# A nanobody interface with a Lokiarchaeota Roadblock/LAMTOR2 protein

A surface that mixes hydrophobic side chains with charges of both signs poses a chemical problem: a binder must cover the former without leaving the latter buried and unpaired. The Roadblock/LAMTOR2 domain-containing protein of Candidatus Lokiarchaeota presented such a site, formed from helices and neighbouring loops. All structures and binding outcomes described here were computed rather than measured.

Target sequence: MSDEQLRYLLQTIMDNIDGVRSAAIVSAEGLIVQAILEEGISDIKLAAMTATILSVSERVLVELKSGTLDVCILQGDEGNFCVMQASKELIVAVCLDIDARMDTAFIEMRKVSEQIKSIT

Starting nanobody: EVQLVESGGGLVQPGGSLTLSCAASGSISGLDLMAWYRQAPGKKRELVAGIFDDGLALYMDSVKGRFTISRDNAKNSVYLQMNSLRAEDTAVYYCAAVEDDDDPSSSEYWGQGTLVTVSS

A model of the two together, with the target as the first chain:
Amino acid sequence: MSDEQLRYLLQTIMDNIDGVRSAAIVSAEGLIVQAILEEGISDIKLAAMTATILSVSERVLVELKSGTLDVCILQGDEGNFCVMQASKELIVAVCLDIDARMDTAFIEMRKVSEQIKSIT
Amino acid sequence: EVQLVESGGGLVQPGGSLTLSCAASGSISGLDLMAWYRQAPGKKRELVAGIFDDGLALYMDSVKGRFTISRDNAKNSVYLQMNSLRAEDTAVYYCAAVEDDDDPSSSEYWGQGTLVTVSS
């Protein structure tokens, strides 16, 4: 609920993962709640795409009888985009440099997601 | 600056249809994502659908198959065809647009909203 707490958690993502370009907390309804974004990245576009990707990803897992979504990963040739459901209402999204350590990124994203769940 | 003006809202019975329109005016250097959001009384604003300038459309699950988003780039306008309307579609519908330029800070615009009431 507290915007200050959510911003602090995003800052820890920026601080604790090498190679993070941008991070955001997005509502399941497709709106930015908190964000630390590179210049030129639109809050509205990121939030809309993030919510839509998560929704479709969850539907895929249901159709394939593969349980609930844990993390959605888009790997590009110049960077990676990782989306994790933190609570029923909140999504953590992180944009990473191509050389960033994905394993450390997931660990930190999971820690932050659990903290978000505990305060909402 | 860009101004967004919505129109087409009104009262409709369940199962009915409406078309919403949103026109952008002002000093426009190019619009990328145009989107519809809605806010029902007592609820958070939520994404309904979006469409990029190349025609890629995004839909939230609640409206998929019933709503169609389209745009006319020459008129800087976006449309939402709403079919099979339900009571839960009752909301104020807001147009949003993202201007496609190199200005880093805030090329995001919102309209004033148009009311859609679905009531038997």

Numbering is sequential along each chain and follows no antibody scheme. All mutations were in the nanobody, and each mutant was compared with its parent sequence, the best design up to that point.

## The helical face and its adjoining loop

The first mutant was D32E/F52Y/L58Q/E108N. Binder D32 had formed a salt bridge with target K45, F52 and L58 had covered the target helix from K45 to T52, and E108 had hydrogen-bonded to target S42 and the backbone of D43 and I44. Predicted binding was much weaker. No reliable complex emerged, and no single mutation could be blamed.

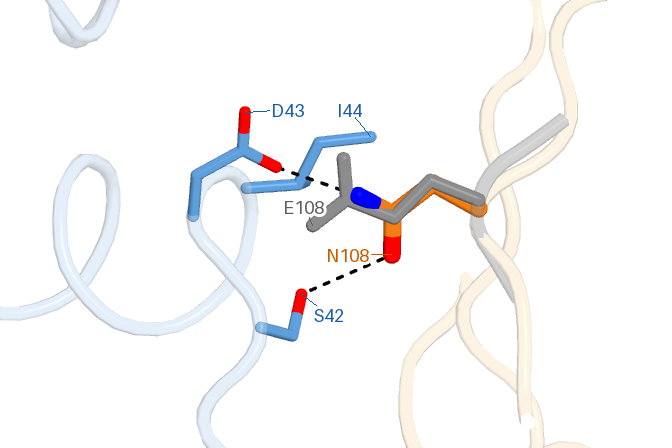
E108N beside target S42, D43 and I44, with the old side chain in gray, the new one in orange and target residues in blue. Here and below, any dashes link polar atoms that lie close in one sampled model; the text follows the consensus of the predictions, so the two can differ.

P104G/S105R/S106A/E108D altered CDR3, where E108 held its hydrogen bonds, P104 grazed target E39 and G40, and the serines had no steady partner. Predicted binding was improved, and this mutant became the parent sequence. R105 formed a salt bridge with target E39, A106 made a backbone hydrogen bond with target G40 and lay against S42, and the shorter D108 kept the glutamate's hydrogen bonds. Fuller engagement of the target loop probably explained the gain.

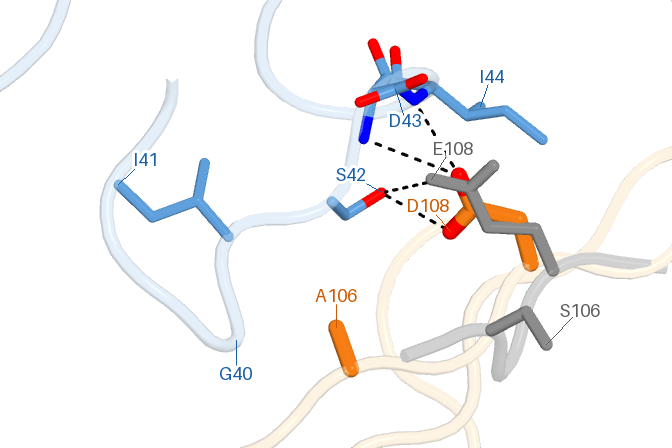
E108D and S106A beside target residues G40 to I44.

In D32Y/L58H/V98L, the replaced aspartate had paired with target K45, the leucine had rested on target A48 and T52, and the valine on target S42, I44 and K45. The mutant was expected to be a much weaker binder. It could not be placed with confidence, perhaps owing to lost charge pairing or crowding.

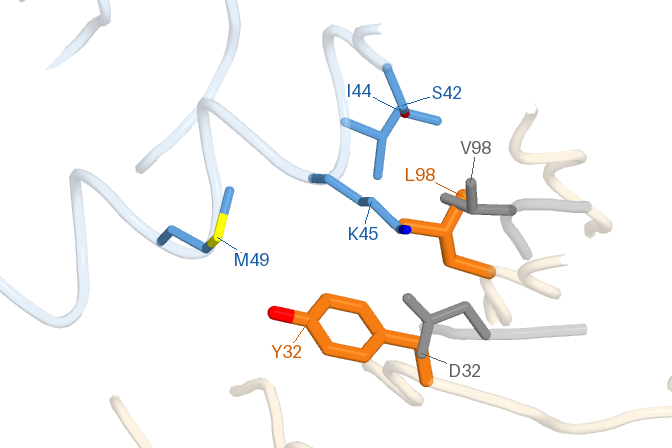
V98L and D32Y with target S42, I44, K45 and M49.

F52Y/D100K/A106N/D108H changed residues that contacted, respectively, target M49, K45, G40 and the S42 to I44 segment. Predicted binding was sharply reduced, with no dependable pose. A lysine replacing an acidic partner of target K45 may have repelled it, although the other mutations could also have contributed.

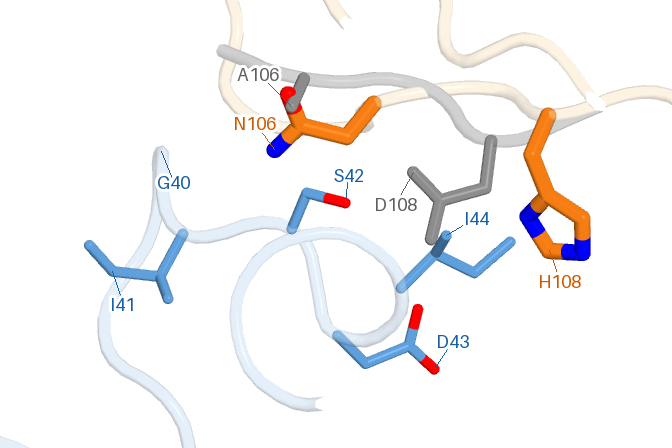
D108H and A106N near target residues G40 to I44.

L58R/R105S/D108R replaced the leucine over target A48 and T52, the arginine paired with target E39, and the aspartate bonded to target S42. Predicted binding was far weaker, and the geometry was uncertain. Arginine plausibly suited neither the small helical patch nor the backbone groups that had bonded to a carboxylate.

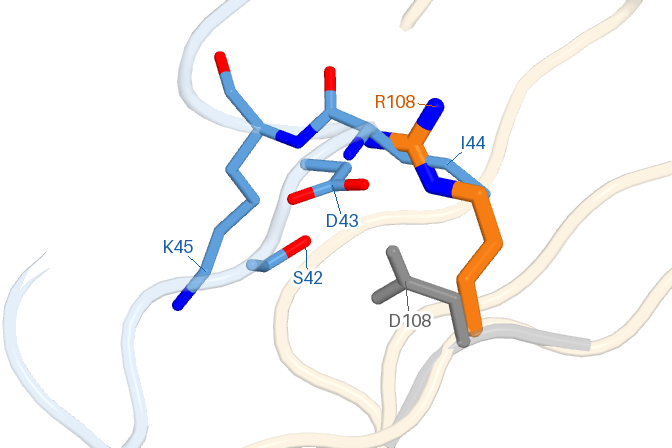
D108R, overlaid on the parent's pose, with target residues S42 to K45.

F52Y/L58S/D108Y revisited the contacts with target M49, with A48 and T52, and with S42 to I44. This mutant was expected to be a far weaker binder, and its contacts could not be assigned. Serine offered less nonpolar surface than leucine, and tyrosine at 108 lacked the acid's charge; either may have mattered.

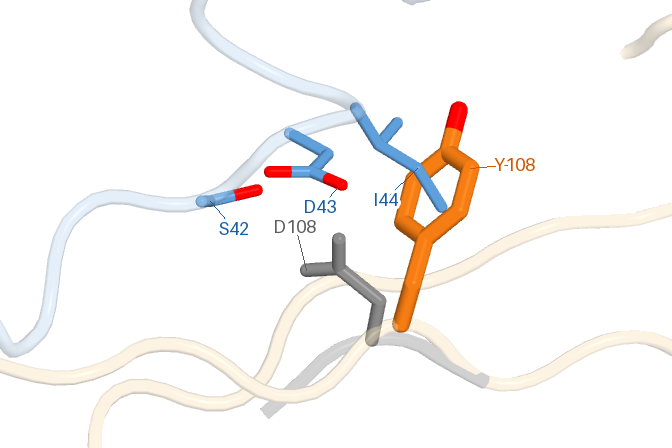
D108Y, overlaid on the parent's pose, with target S42, D43 and I44.

Next came L58R/D100E/D108Q/Y109H. L58 had covered target A48 and T52, D100 had paired with target K45, D108 had bonded to target S42 to I44, and Y109 had brushed target I44. Predicted binding was greatly reduced, leaving no trustworthy complex. This was consistent with a need for leucine at 58 or an acid at 108, but did not separate them.

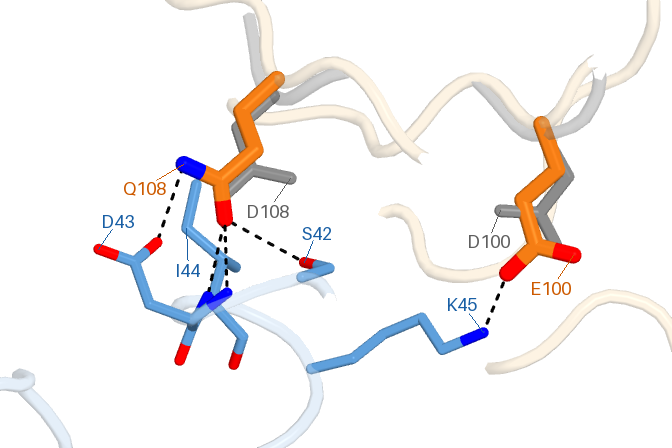
D108Q and D100E beside target residues S42 to K45.

## The surroundings of target I44 and K45

In D32E/L33G/F52W/G104A, the original residues had met target K45 (D32), I44 and K45 (L33), M49 (F52) and, marginally, G40 (G104). Predicted binding was much weaker. No convincing pose was found; glycine may have uncovered target I44, and tryptophan may have been too bulky.

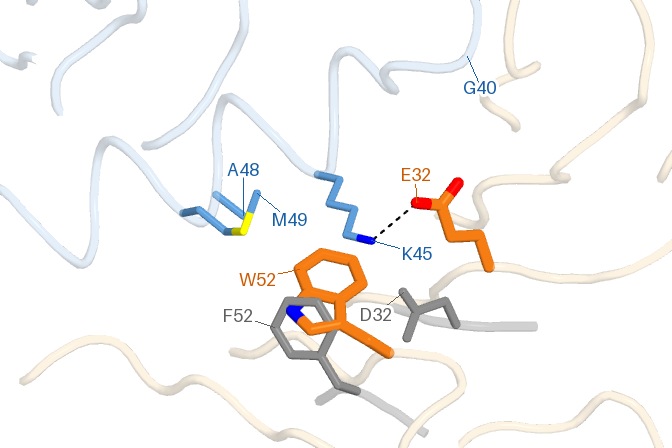
F52W and D32E with target G40, K45, A48 and M49.

G30R/A106P/S107Y/D108E changed binder G30 and S107, which lacked steady contacts, and A106 and D108, which bonded along target G40 to I44. Predicted binding was essentially unchanged, and the parent sequence was retained. R30 and Y107 stayed free, while P106 lay against target G40 and S42 without the backbone bond. Binder Y37 also lost its bond to target G30. E108 kept the hydrogen bonds, suggesting that either acid could serve.

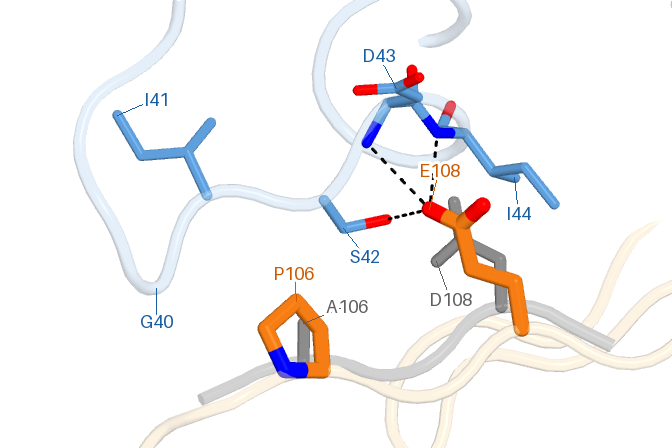
D108E and A106P beside target residues G40 to I44.

L33V/R105D/Y109R altered the leucine against target I44 and K45, the partner of target E39, and a tyrosine just reaching target I44. A much weaker binder was expected. The model gave no secure placement, but D105 could have repelled target E39, and valine may have fallen short of the leucine's contacts.

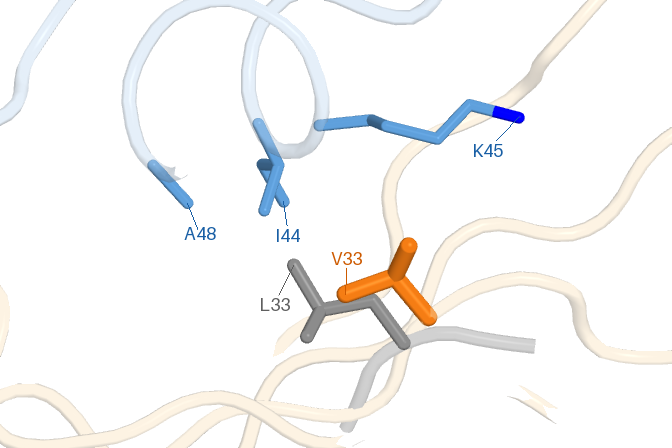
L33V with target I44, K45 and A48.

D53S/L56F/S107Y involved only residues without persistent target contacts. Predicted binding was about the same, so the parent sequence stood. The new side chains also stayed clear of the target, which probably explained the result, although binder R105 lost its contact with target G40 and A106 its hydrogen bond there.

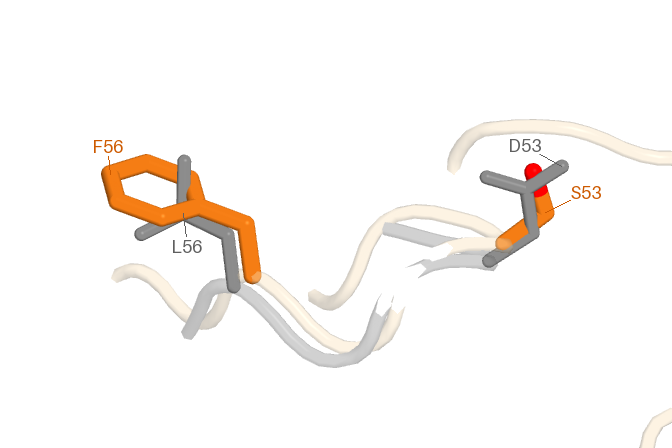
D53S and L56F, with no target residue close enough to be drawn.

## The target's E39 to S42 loop and neighbouring helix

L58Y/R105G/A106S/D108E combined a change over target A48 and T52 with changes to the CDR3 residues lining target E39 to I44. Predicted binding was far weaker, and no reliable arrangement was obtained. Since E108 had been tolerated before, suspicion fell on the other mutations, including the larger side chain at 58.

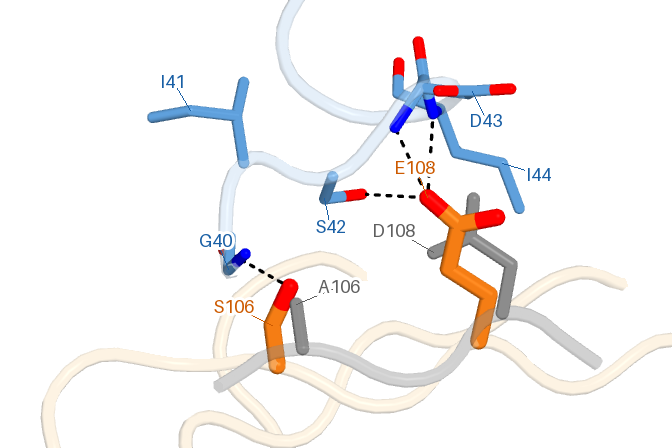
D108E and A106S near target residues G40 to I44.

In A57P/D100L/S107Y, only D100 had held a steady contact, its salt bridge with target K45. The mutant was expected to be a stronger binder and became the new parent sequence. L100 merely skimmed target G40, and P57 and Y107 had no lasting partners. Binder D32 and F52 settled against target K45, and binder Y37 against target G30, while some CDR3 contacts, including the A106 backbone bond, disappeared. Indirect repacking may have helped, but the contacts did not clearly explain the gain.

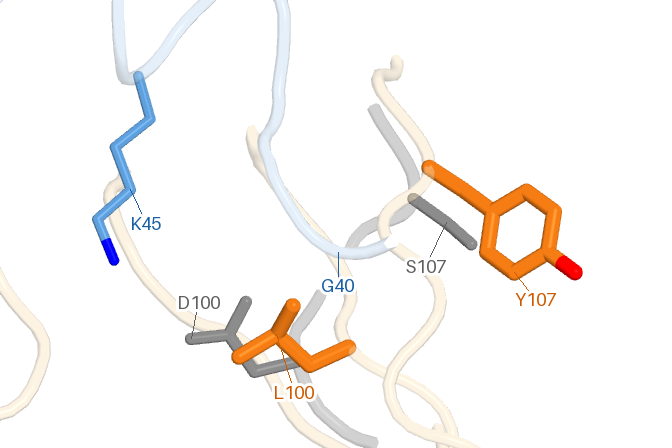
D100L and S107Y with target G40 and K45.

D53S/D54E/R105G/A106S replaced uninvolved CDR2 aspartates, the arginine paired with target E39, and the alanine against target G40 and S42. Predicted binding was reduced. S106 hydrogen-bonded to the target backbone at G40 and S42, but G105 only grazed G40, and binder L58 left target M49. The lost salt bridge was one plausible cause.

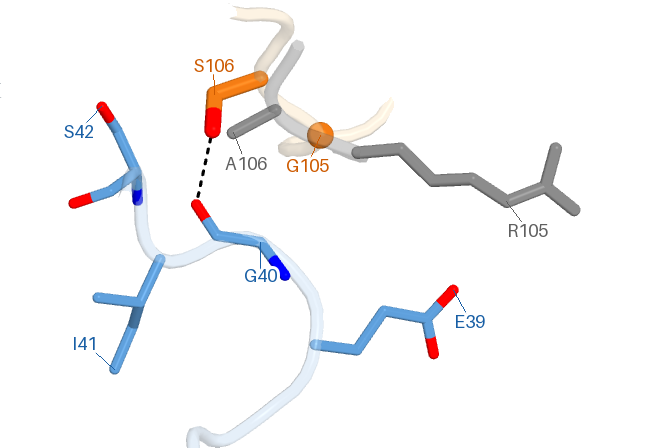
A106S and R105G beside target residues E39 to S42.

D32G/L58I/A97K changed the acid paired with target K45, the leucine on target A48, M49 and T52, and an alanine at the edge of target I44. Predicted binding was greatly reduced, with no credible pose. Removing an acid and adding a lysine near target K45 may have been unfavourable, so isoleucine could not be judged separately.

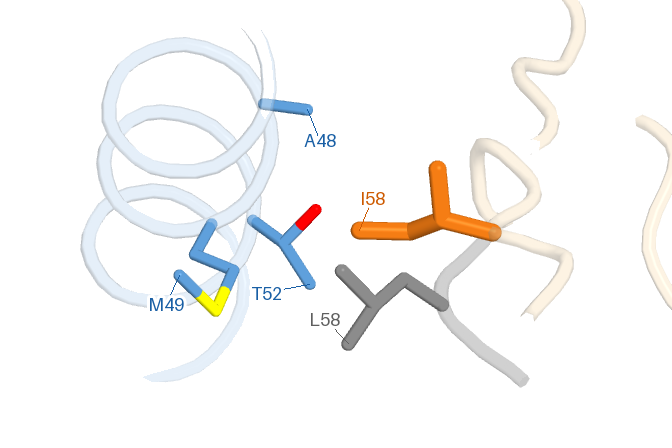
L58I with target A48, M49 and T52.

D32W/V98Y/R105N replaced the salt-bridge partners of target K45 and E39, together with the valine against target S42 and I44. The result was expected to be a far weaker binder. Its position remained undefined, possibly because charge pairs were lost while large rings crowded the interface.

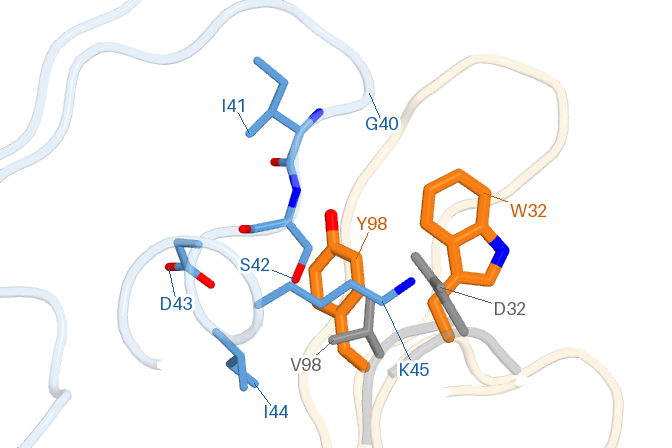
V98Y and D32W near target residues G40 to K45.

For G30R/L100D/A106S, binder G30 had lacked a steady partner, L100 had skimmed target G40, and A106 had rested on target G40 and S42. Predicted binding was weaker. D100 regained its salt bridge with target K45 and S106 made a backbone bond with target G40, but binder D32, Y37 and L58 lost packing against target K45, G30 and M49, respectively. The added polar contacts apparently did not compensate.

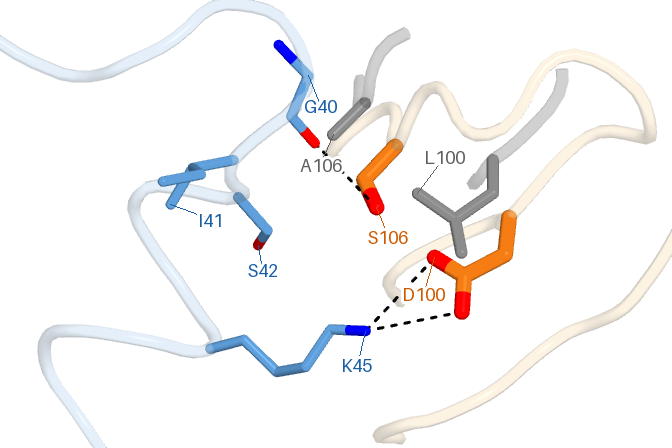
A106S and L100D with target G40, I41, S42 and K45.

P57A/L100D/G104L/A106P altered the non-contacting P57, the lightly engaged L100 and G104 near target G40, and A106 on target G40 and S42. Predicted binding was much weaker. D100 again paired with target K45 and P106 lay along target G40 to S42, whereas L104 found no partner. Binder Y37 and A96 lost packing against target G30 and I44, respectively. The contacts did not explain so large a drop; losing glycine's flexibility beside a new proline may have strained CDR3.

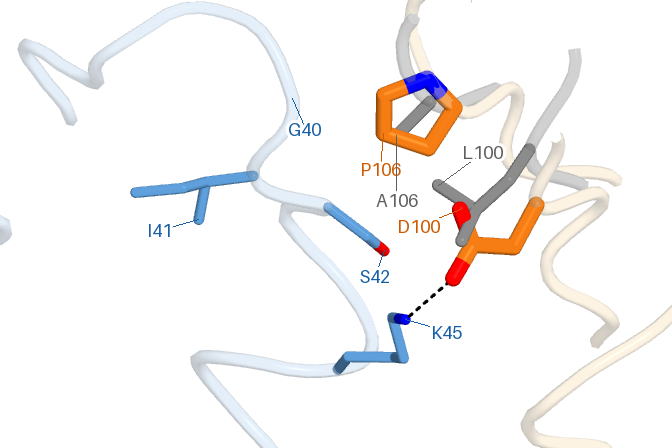
A106P and L100D with target G40, I41, S42 and K45.

D32E/A97Y/R105K/D108H changed the partners of target K45 and E39, the alanine bordering target I44, and the aspartate bonded to target S42 to I44. Predicted binding was severely reduced, and no well-defined complex formed. Charge was conserved at 32 and 105, so bulk at 97 or loss of the acid at 108 seemed likely causes, though altered reach could not be excluded.

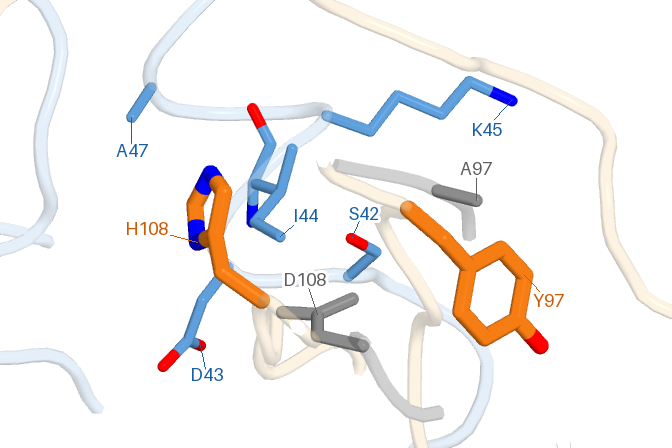
D108H and A97Y, overlaid on the parent's pose, with target S42 to K45 and A47.

## The interface as a whole

The best design carried A57P/D100L/P104G/S105R/S106A/S107Y/E108D. It had a confidently modelled interface and was expected to be a much stronger binder than the starting nanobody.

Final sequence: EVQLVESGGGLVQPGGSLTLSCAASGSISGLDLMAWYRQAPGKKRELVAGIFDDGLPLYMDSVKGRFTISRDNAKNSVYLQMNSLRAEDTAVYYCAAVELDDDGRAYDYWGQGTLVTVSS

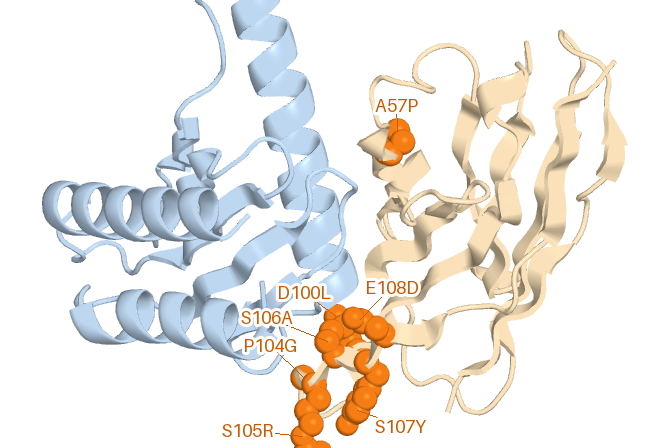
The final complex, with the target in pale blue, the binder in pale orange and side chains differing from the start as orange spheres.

The predictions favoured a hydrophobic centre, with binder L33, V98 and W110 around target I44, and binder F52 and L58 along the target helix from K45 to T52. Framework contacts, including binder Y37 with target L31, L47 with target E29, K44 with target E89 and D61 with target S55, extended the interface but were never varied.

Around this centre, the predictions favoured aspartate at binder position 32 for target K45, either acid at 108 for target S42 and the adjacent backbone, and arginine at 105 for target E39, flanked by small residues. An additional salt bridge from position 100 brought no evident benefit, and the best design had leucine there. Because mutations always came in groups, these preferences remained inferences. On that basis, the changes to avoid were removing the acid at 108, enlarging 97 or 98, and replacing binder D32, L33, F52 or L58, even with similar residues.